Reshaping a minibinder against an SRPBCC domain protein

The binder covers a largely hydrophobic surface, built from loops, strands and a helix and edged with arginines, on an SRPBCC domain-containing protein from Actinomycetes. It meets this surface mainly through its first and fourth helices. Every structure and binding outcome here is computed, not measured.

Target sequence: MRIIDTSVVVAAPVDVVWRTLLDFGAYPLWNPFIVSISGAAVVGARLTVRIRPPGGRAMTFTPTVRAVEPGRRLSWRGAAPVPGLFAGVHEFVLDADGDRTVVGHRERFTGLLVPLLRGTLDRTARGFVECNEALRARAGTRPAGPAAGV

Starting binder sequence: EDGFELTKKRIEKVIKYVGKGGSKEQRELRKKLLEGLKNVKTPKDLKKWFKKYKKLAMKFVKKNYPEFADFMADNFDDVEELIEEFEEEEEEE

A model of the two together, with the target as the first chain:
């Protein structure tokens, strides 16, 4: 098992960040890691997701939506066609912090391939960080600033 | 992080798992891969084995699991890099 667990503070209210995450059609305009995503954000629906980890090949997955909790949580699960070989649960968790949003971005990987995928998963972890910074830039209207009495 | 012997065992486990209960083509590929692997004693042997069978394995994946092909190509690149690390250690002897 491998866990990628990252976070970012976005200088935007949670509803702005949530709408940015759900605007799948816009991902090619801003997200360098999740370069495209399509489908319905509905639990049980299948998405088509294309990722490009830094230094790696672009890959296409068809995960199933696991959670759509408005302003709180978006999650999906993808797996290789051979059961038990490789699976990942991808998750965004949003916590409001006044006019800002703390975004948790994680994935839990399981399966027989995980110990052989160190390079791919290390690149994927860097991709999560790139995605987080791009989300911050896309959704943020200005730098987060505590000086105004948050 | 993992040594040569553990990595060889993990590769073997994946091959046994993927070929289990599959088509005749999958079982024959599994058998061929495992027979070759049991003669692998050194990192040089593993590199030679991997080079010999990587093309056949990719052909099988592209035919039977085309959506998985790009993922497996990255996996093969990772395995090749790992084998190179072990081979460098052996050369220091």
């Amino acid at each position: 098992m491998r866990i990628i667990d990252t976070s970012v503070v976005v200088a935007a209210p949670v509803d702005v960040v949530w709408r940015t995450l759900l605007d799948f059609g816009a991902y090619p305009l801003w997200n360098p890691f999740i370069v495209s995503i399509s489908g319905a954000a509905v639990v049980g629906a299948r998405l088509t997701v294309r990722i490009r980890p830094p230094g790696g090949r672009a890959m296409t997955f068809t995960p199933t939506v696991r959670a759509v909790e408005p302003g709180r949580r978006l999650s999906w699960r993808g797996a290789a066609p051979v059961p038990g070989l490789f699976a990942g649960v991808h998750e965004f968790v949003l916590d409001a912090d006044g006019d800002r949003t703390v975004v948790g971005h994680r994935e839990r990987f399981t399966g027989l391939l995980v110990p052989l995928l160190r390079g791919t998963l290390d690149r994927t972890a860097r991709g999560f960080v790139e995605c987080n910074e791009a989300l911050r830039a896309r959704a943020g209207t200005r730098p987060a600033g505590p000086a105004a009495g948050v | 992080e993992d040594g040569f012997e553990l990595t060889k065992k993990r590769i073997e486990k994946v091959i046994k798992y993927v070929g289990k209960g599959g088509s005749k083509e999958q079982r024959e590929l599994r058998k061929k891969l495992l027979e070759g692997l049991k003669n692998v004693k050194t990192p040089k042997d593993l590199k030679k084995w991997f080079k010999k069978y990587k093309k056949l394995a990719m052909k099988f994946v592209k035919k039977n699991y085309p959506e998985f092909a790009d993922f497996m190509a990255d996996n093969f690149d990772d395995v090749e890099e790992l084998i190179e690390e072990f081979e460098e250690e052996e050369e220091e002897e």

Each variant is made from, and compared with, the best design so far. Substitutions are always in the binder.

1. Does arginine in place of Gln26 tend to improve or spoil binding? In the prediction, it seems to do neither. Neither side chain makes steady contact with the target from this spot in helix 2. Binder Glu1 loses its salt bridge to target Arg118 at no apparent cost, and the starting design stays.

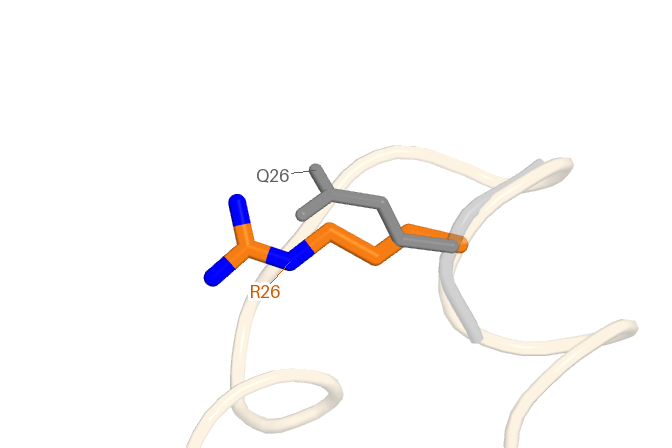
Arginine (orange) in place of Gln26 (gray), with no target residue near enough to be drawn in the blue used for the target. Dashes in these pictures mark polar contacts in a single prediction; the text counts only contacts that most of the models share.

2. What do valine in place of Ile11, asparagine in place of Tyr65 and histidine in place of Phe71 do to affinity? They lower predicted affinity sharply, leaving no reliable pose. The original residues touch target Leu116, Pro81 and a hydrophobic cluster around Phe61, respectively. Smaller or more polar replacements probably cover these poorly, though none can be blamed individually.

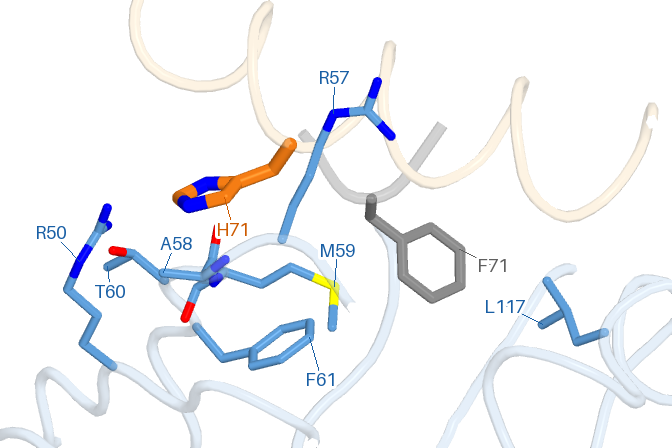
Histidine in place of Phe71, laid onto the earlier pose near target Met59, Phe61 and Leu117.

3. Does leucine in place of Arg10 strengthen the binder's hold? No, predicted binding gets far weaker, and the complex cannot be placed with confidence. Arg10, in helix 1, lies against target Pro115 and Leu116. Leucine would seem to suit such neighbours, so these contacts do not explain the loss.

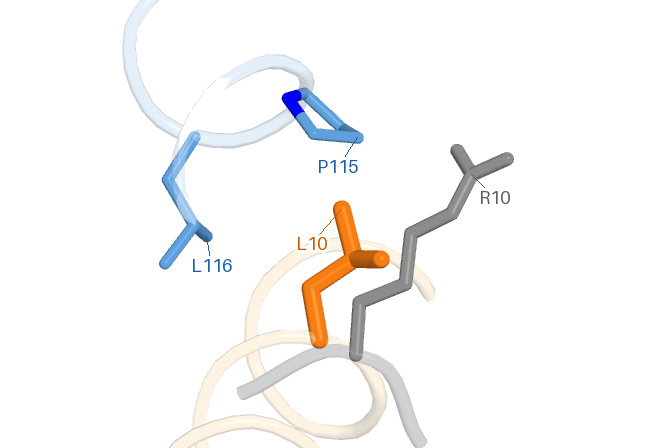
Leucine in place of Arg10, beside target Pro115 and Leu116.

4. Does glutamate in place of Arg10 impair binding? Yes, modelled binding is impaired. Glutamate still rests on target Pro115 and Leu116, while binder Glu1 loses its salt bridge and Asp74 gains contact with target Met59. Since leucine also fares badly, arginine's length or positive charge may matter here.

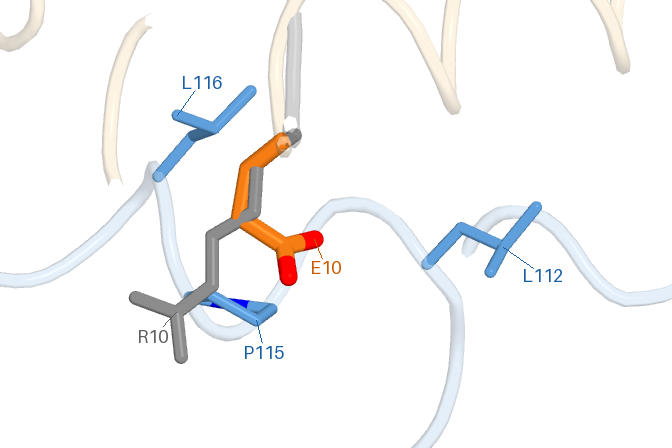
Glutamate in place of Arg10, near target Leu112, Pro115 and Leu116.

5. Do tryptophan in place of Tyr65, valine in place of Phe68 and glutamine in place of Asp78 tend to improve or spoil binding? They are predicted to spoil it badly, and no dependable pose emerges. The original rings both touch target Pro81, while Asp78 hydrogen-bonds to target Thr120 and pairs with Arg123. Losing that charge or the ring at 68 could be costly, but the effects cannot be separated.

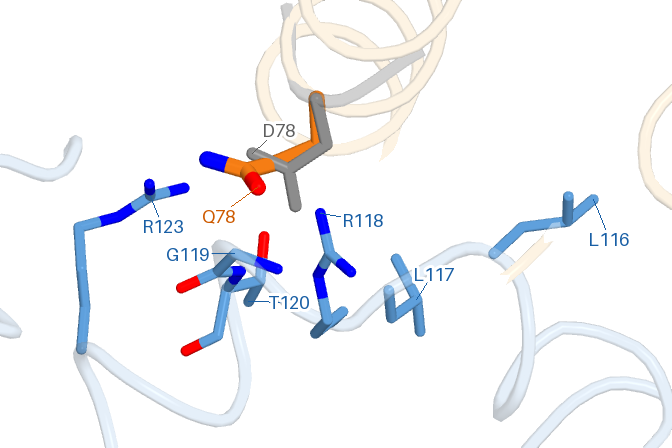
Glutamine in place of Asp78, laid onto the earlier pose near target Gly119, Thr120 and Arg123.

6. What do tryptophan in place of Phe68, valine in place of Asn75 and isoleucine in place of Leu82 do to affinity? They raise the predicted affinity. All sit in helix 4. The larger ring keeps target Ala80 and Pro81, leaves Leu85, and reaches Phe61, Ala79 and Phe86. Valine adds target Leu113 to the Leu117 that asparagine touched, while isoleucine only grazes Leu116. Fuller hydrophobic coverage plausibly explains the shared gain, and this becomes the best design so far.

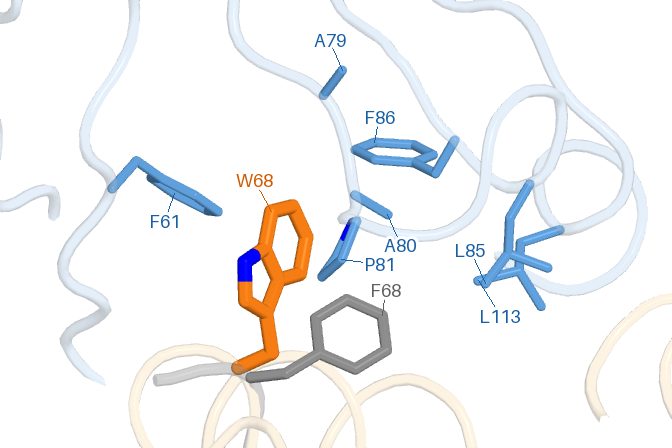
Tryptophan in place of Phe68, among target Phe61, Ala79, Ala80, Pro81 and Phe86.

7. Do valine in place of Asp70, isoleucine in place of Val79 and glutamine in place of Glu85 strengthen the hold? No, predicted binding stays roughly where it was. Position 70 still skims target Arg57 to Met59, position 79 still meets Leu116, and glutamine just brushes Arg118. Little changes at the interface, and none is kept.

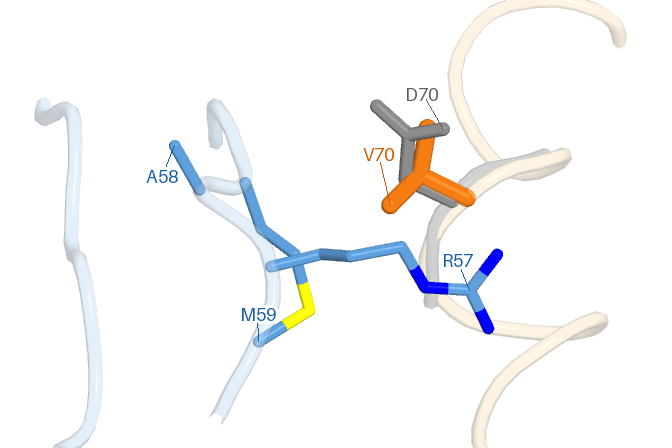
Valine in place of Asp70, near target Arg57, Ala58 and Met59.

8. Does arginine in place of Lys13 impair binding? No, the model leaves binding intact. Both long, positive side chains lean from helix 1 onto target Leu112, apparently doing the same job. Lysine stays.

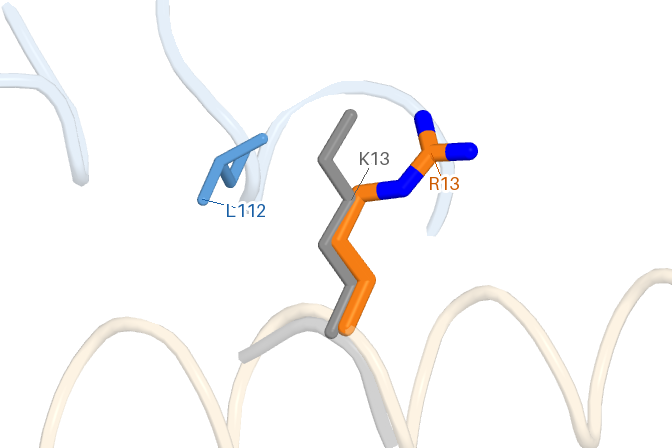
Arginine in place of Lys13, beside target Leu112.

9. Does threonine in place of Tyr17 tend to improve or spoil binding? It tends to improve predicted binding. Tyrosine spans target Val82, Pro83, Gly84 and Leu112, with a hydrogen bond to the Pro83 backbone. Threonine keeps only Leu112, and binder Arg10 slips off target Leu116. The lost contacts do not explain a gain, though a smaller residue may let helix 1 settle more comfortably. Threonine is carried forward.

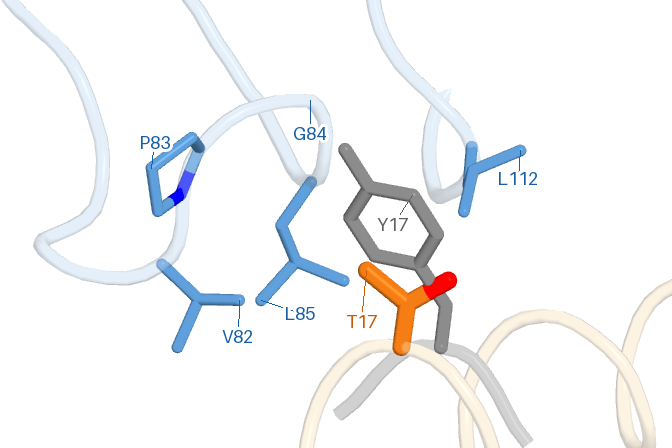
Threonine in place of Tyr17, near target Val82 to Leu85 and Leu112.

10. What do tyrosine in place of Phe71, arginine in place of Asp77 and valine in place of Ile82 do to affinity? They greatly lower its computed value. Tyrosine keeps target Met59 but loses Phe86, Leu113 and Leu117, perhaps because its hydroxyl suits that oily pocket poorly. Arginine trades a salt bridge with target Arg57 for a like charge near Arg123, and valine gives up Leu116. Any of these could contribute.

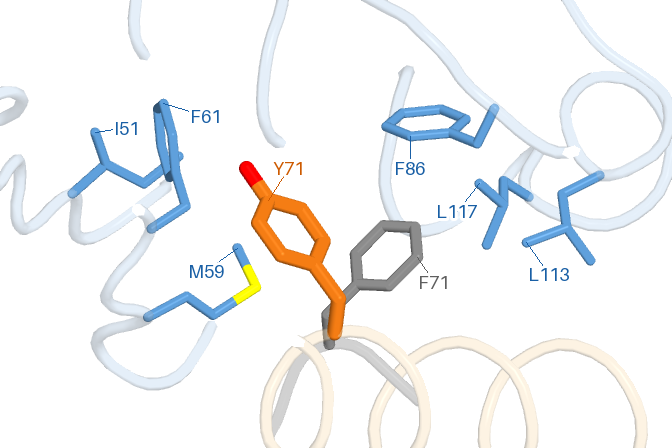
Tyrosine in place of Phe71, near target Met59, Phe86, Leu113 and Leu117.

11. Do methionine in place of Arg10, tryptophan in place of Ile11 and arginine in place of Asp77 strengthen the hold? No, binding is expected to be much weaker. Methionine touches target Pro115 and Leu116, and tryptophan keeps Leu116, but the salt bridge to Arg57 disappears. Binder Phe71 and Val75 also lose target Leu113. The result echoes earlier losses involving positions 10 and 77 without isolating either.

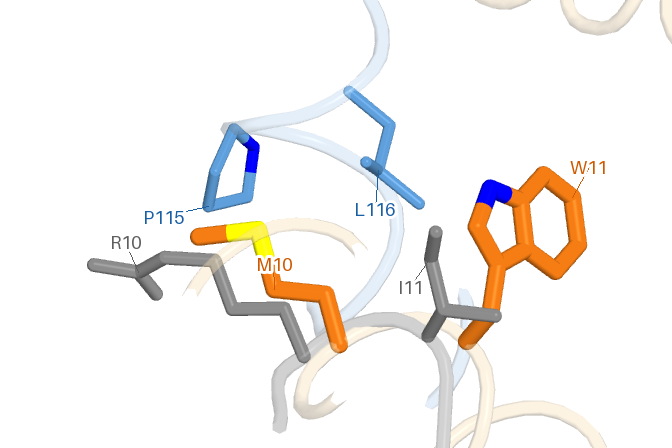
Methionine in place of Arg10 and tryptophan in place of Ile11, beside target Pro115 and Leu116.

12. Do isoleucine in place of Val14, lysine in place of Leu56 and asparagine in place of Asp74 impair binding? No, they improve it in the prediction. The longer isoleucine keeps target Leu85, Leu112 and Leu113 and adds Leu116, which binder Ile11 releases. Asparagine gives up the salt bridge to target Arg57 but hydrogen-bonds to its backbone and touches Met59. Position 56, in helix 3, has no steady contact either way. A snugger fit may be responsible, and all three are carried forward.

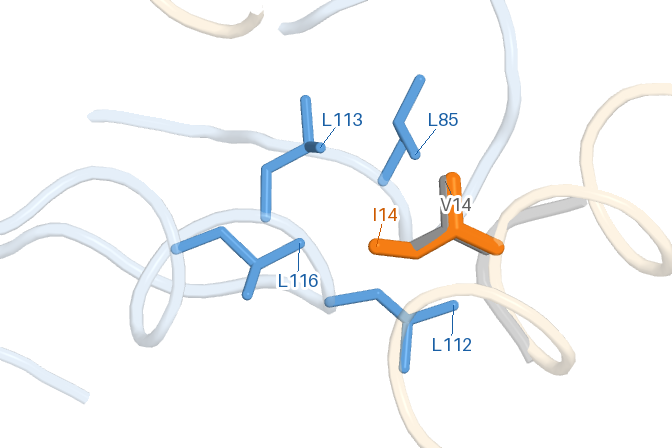
Isoleucine in place of Val14, among target Leu85, Leu112, Leu113 and Leu116.

13. Does proline in place of Asp70 tend to improve or spoil binding? The model suggests neither. Proline only skims target Arg57 and Met59, where aspartate now rests, and binder Asn74 shifts its hydrogen bond off the Arg57 backbone to another part of that residue. This edge seems tolerant, and aspartate stays.

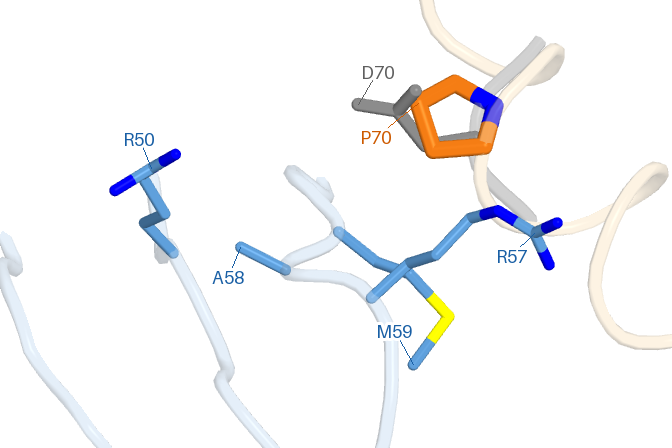
Proline in place of Asp70, near target Arg57, Ala58 and Met59.

14. What does alanine in place of Val18 do to affinity? Nothing meaningful; predicted affinity holds steady. The shorter side chain largely withdraws from target Leu85, but neighbouring binder Thr17 picks up that contact, perhaps compensating. Valine is retained.

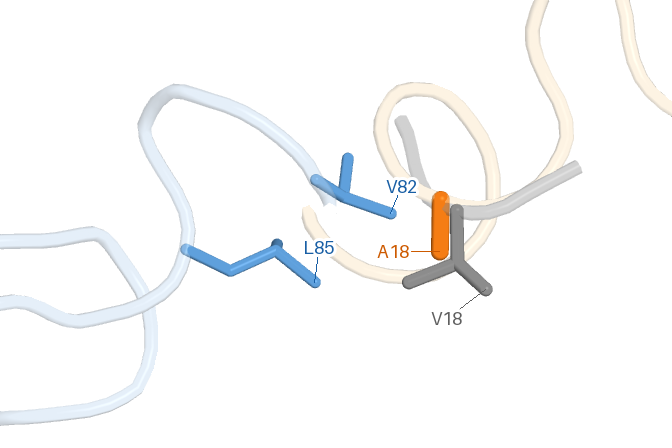
Alanine in place of Val18, near target Val82 and Leu85.

15. Do valine in place of Asp2, threonine in place of Asp78 and tyrosine in place of Glu85 strengthen the hold? No, modelled binding gets far weaker. Threonine keeps a hydrogen bond to target Thr120 but loses the bond to its backbone and the salt bridge to Arg123. Tyrosine forfeits a salt bridge to target Arg118, and position 2 had little contact to lose. Removing acids beside these arginines is a likely cause, though their separate shares are unknown.

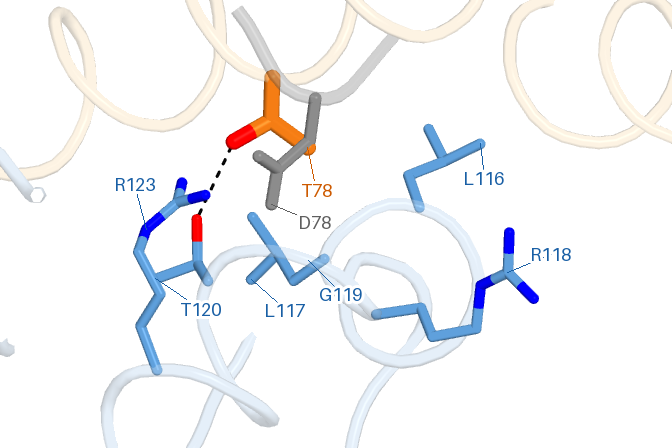
Threonine in place of Asp78, near target Leu117, Thr120 and Arg123.

16. Does phenylalanine in place of Met72 impair binding? No, predicted binding is about the same. The ring reaches from helix 4 to target Leu85 and Leu113, whereas methionine only grazes Leu113. Extra hydrophobic contact brings no clear benefit here, so methionine stays.

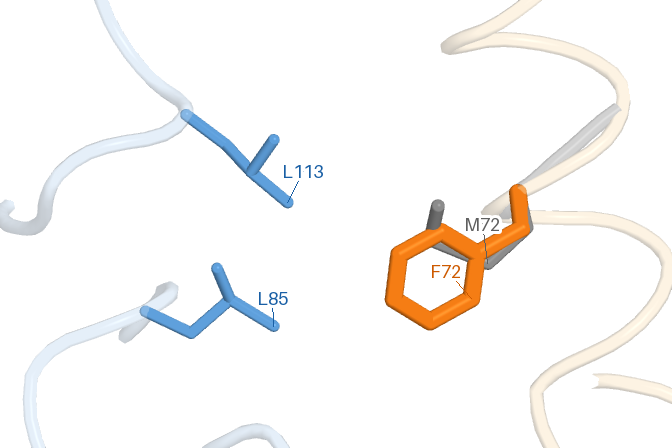
Phenylalanine in place of Met72, beside target Leu85 and Leu113.

17. Do arginine in place of Gln26, phenylalanine in place of Met72 and threonine in place of Val79 tend to improve or spoil binding? They seem to do neither in the prediction. Arginine remains out of contact, phenylalanine again meets target Leu85 and Leu113, and the more polar threonine eases off Leu116. New hydrogen bonds to target Leu112 and Arg57 may offset binder Trp68 losing target Phe86. None is kept.

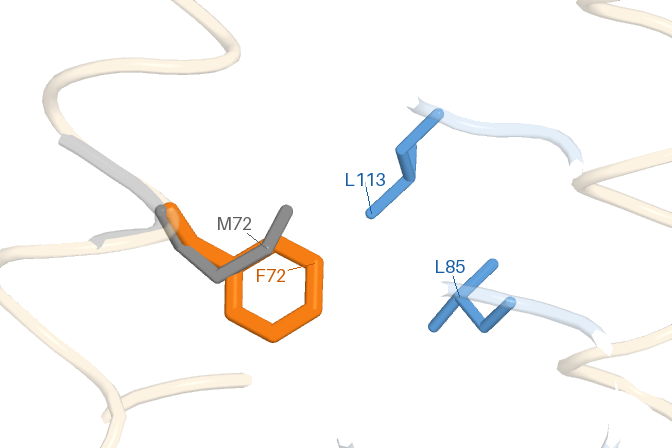
Phenylalanine in place of Met72 in the combined variant, beside target Leu85 and Leu113.

The best design overall is variant 12, which carries Ile14, Thr17, Lys56, Trp68, Asn74, Val75 and Ile82. It is predicted to bind far better than the starting design, with a confidently modelled interface.

Final binder sequence: EDGFELTKKRIEKIIKTVGKGGSKEQRELRKKLLEGLKNVKTPKDLKKWFKKYKKKAMKFVKKNYPEWADFMANVFDDVEEIIEEFEEEEEEE

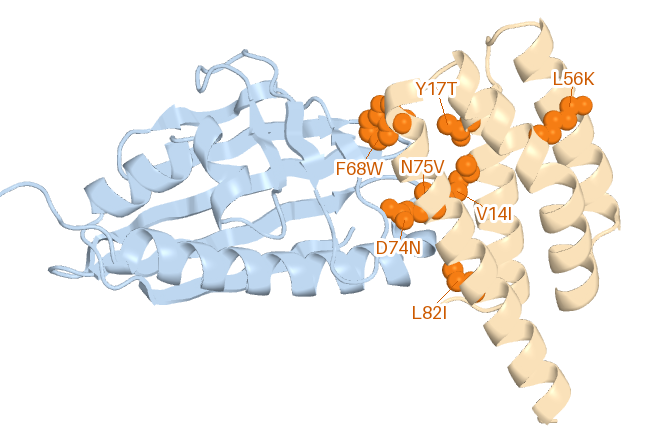
The final complex, with the target pale blue, the binder pale orange and the side chains that differ from the start as orange spheres.

For this target, the predictions favor a hydrophobic centre. Binder Trp68 and Phe71 cover the patch around target Phe61 and Phe86, while aliphatic residues at binder positions 14, 75, 79 and 82 meet target Leu113, Leu116 and Leu117. At the rim, they favor binder Asp78 against target Thr120 and Arg123, Asp77 and Asn74 beside target Arg57, and arginine at binder position 10. Threonine does better than tyrosine at 17, even though it touches less.

The predictions argue against replacing Arg10, making the ring at 71 more polar, putting a positive charge at 77 or removing the acid at 78, although only Arg10 among these is tested alone. Binder positions 13, 18, 26, 70 and 72 tolerate the substitutions tried without a clear predicted gain.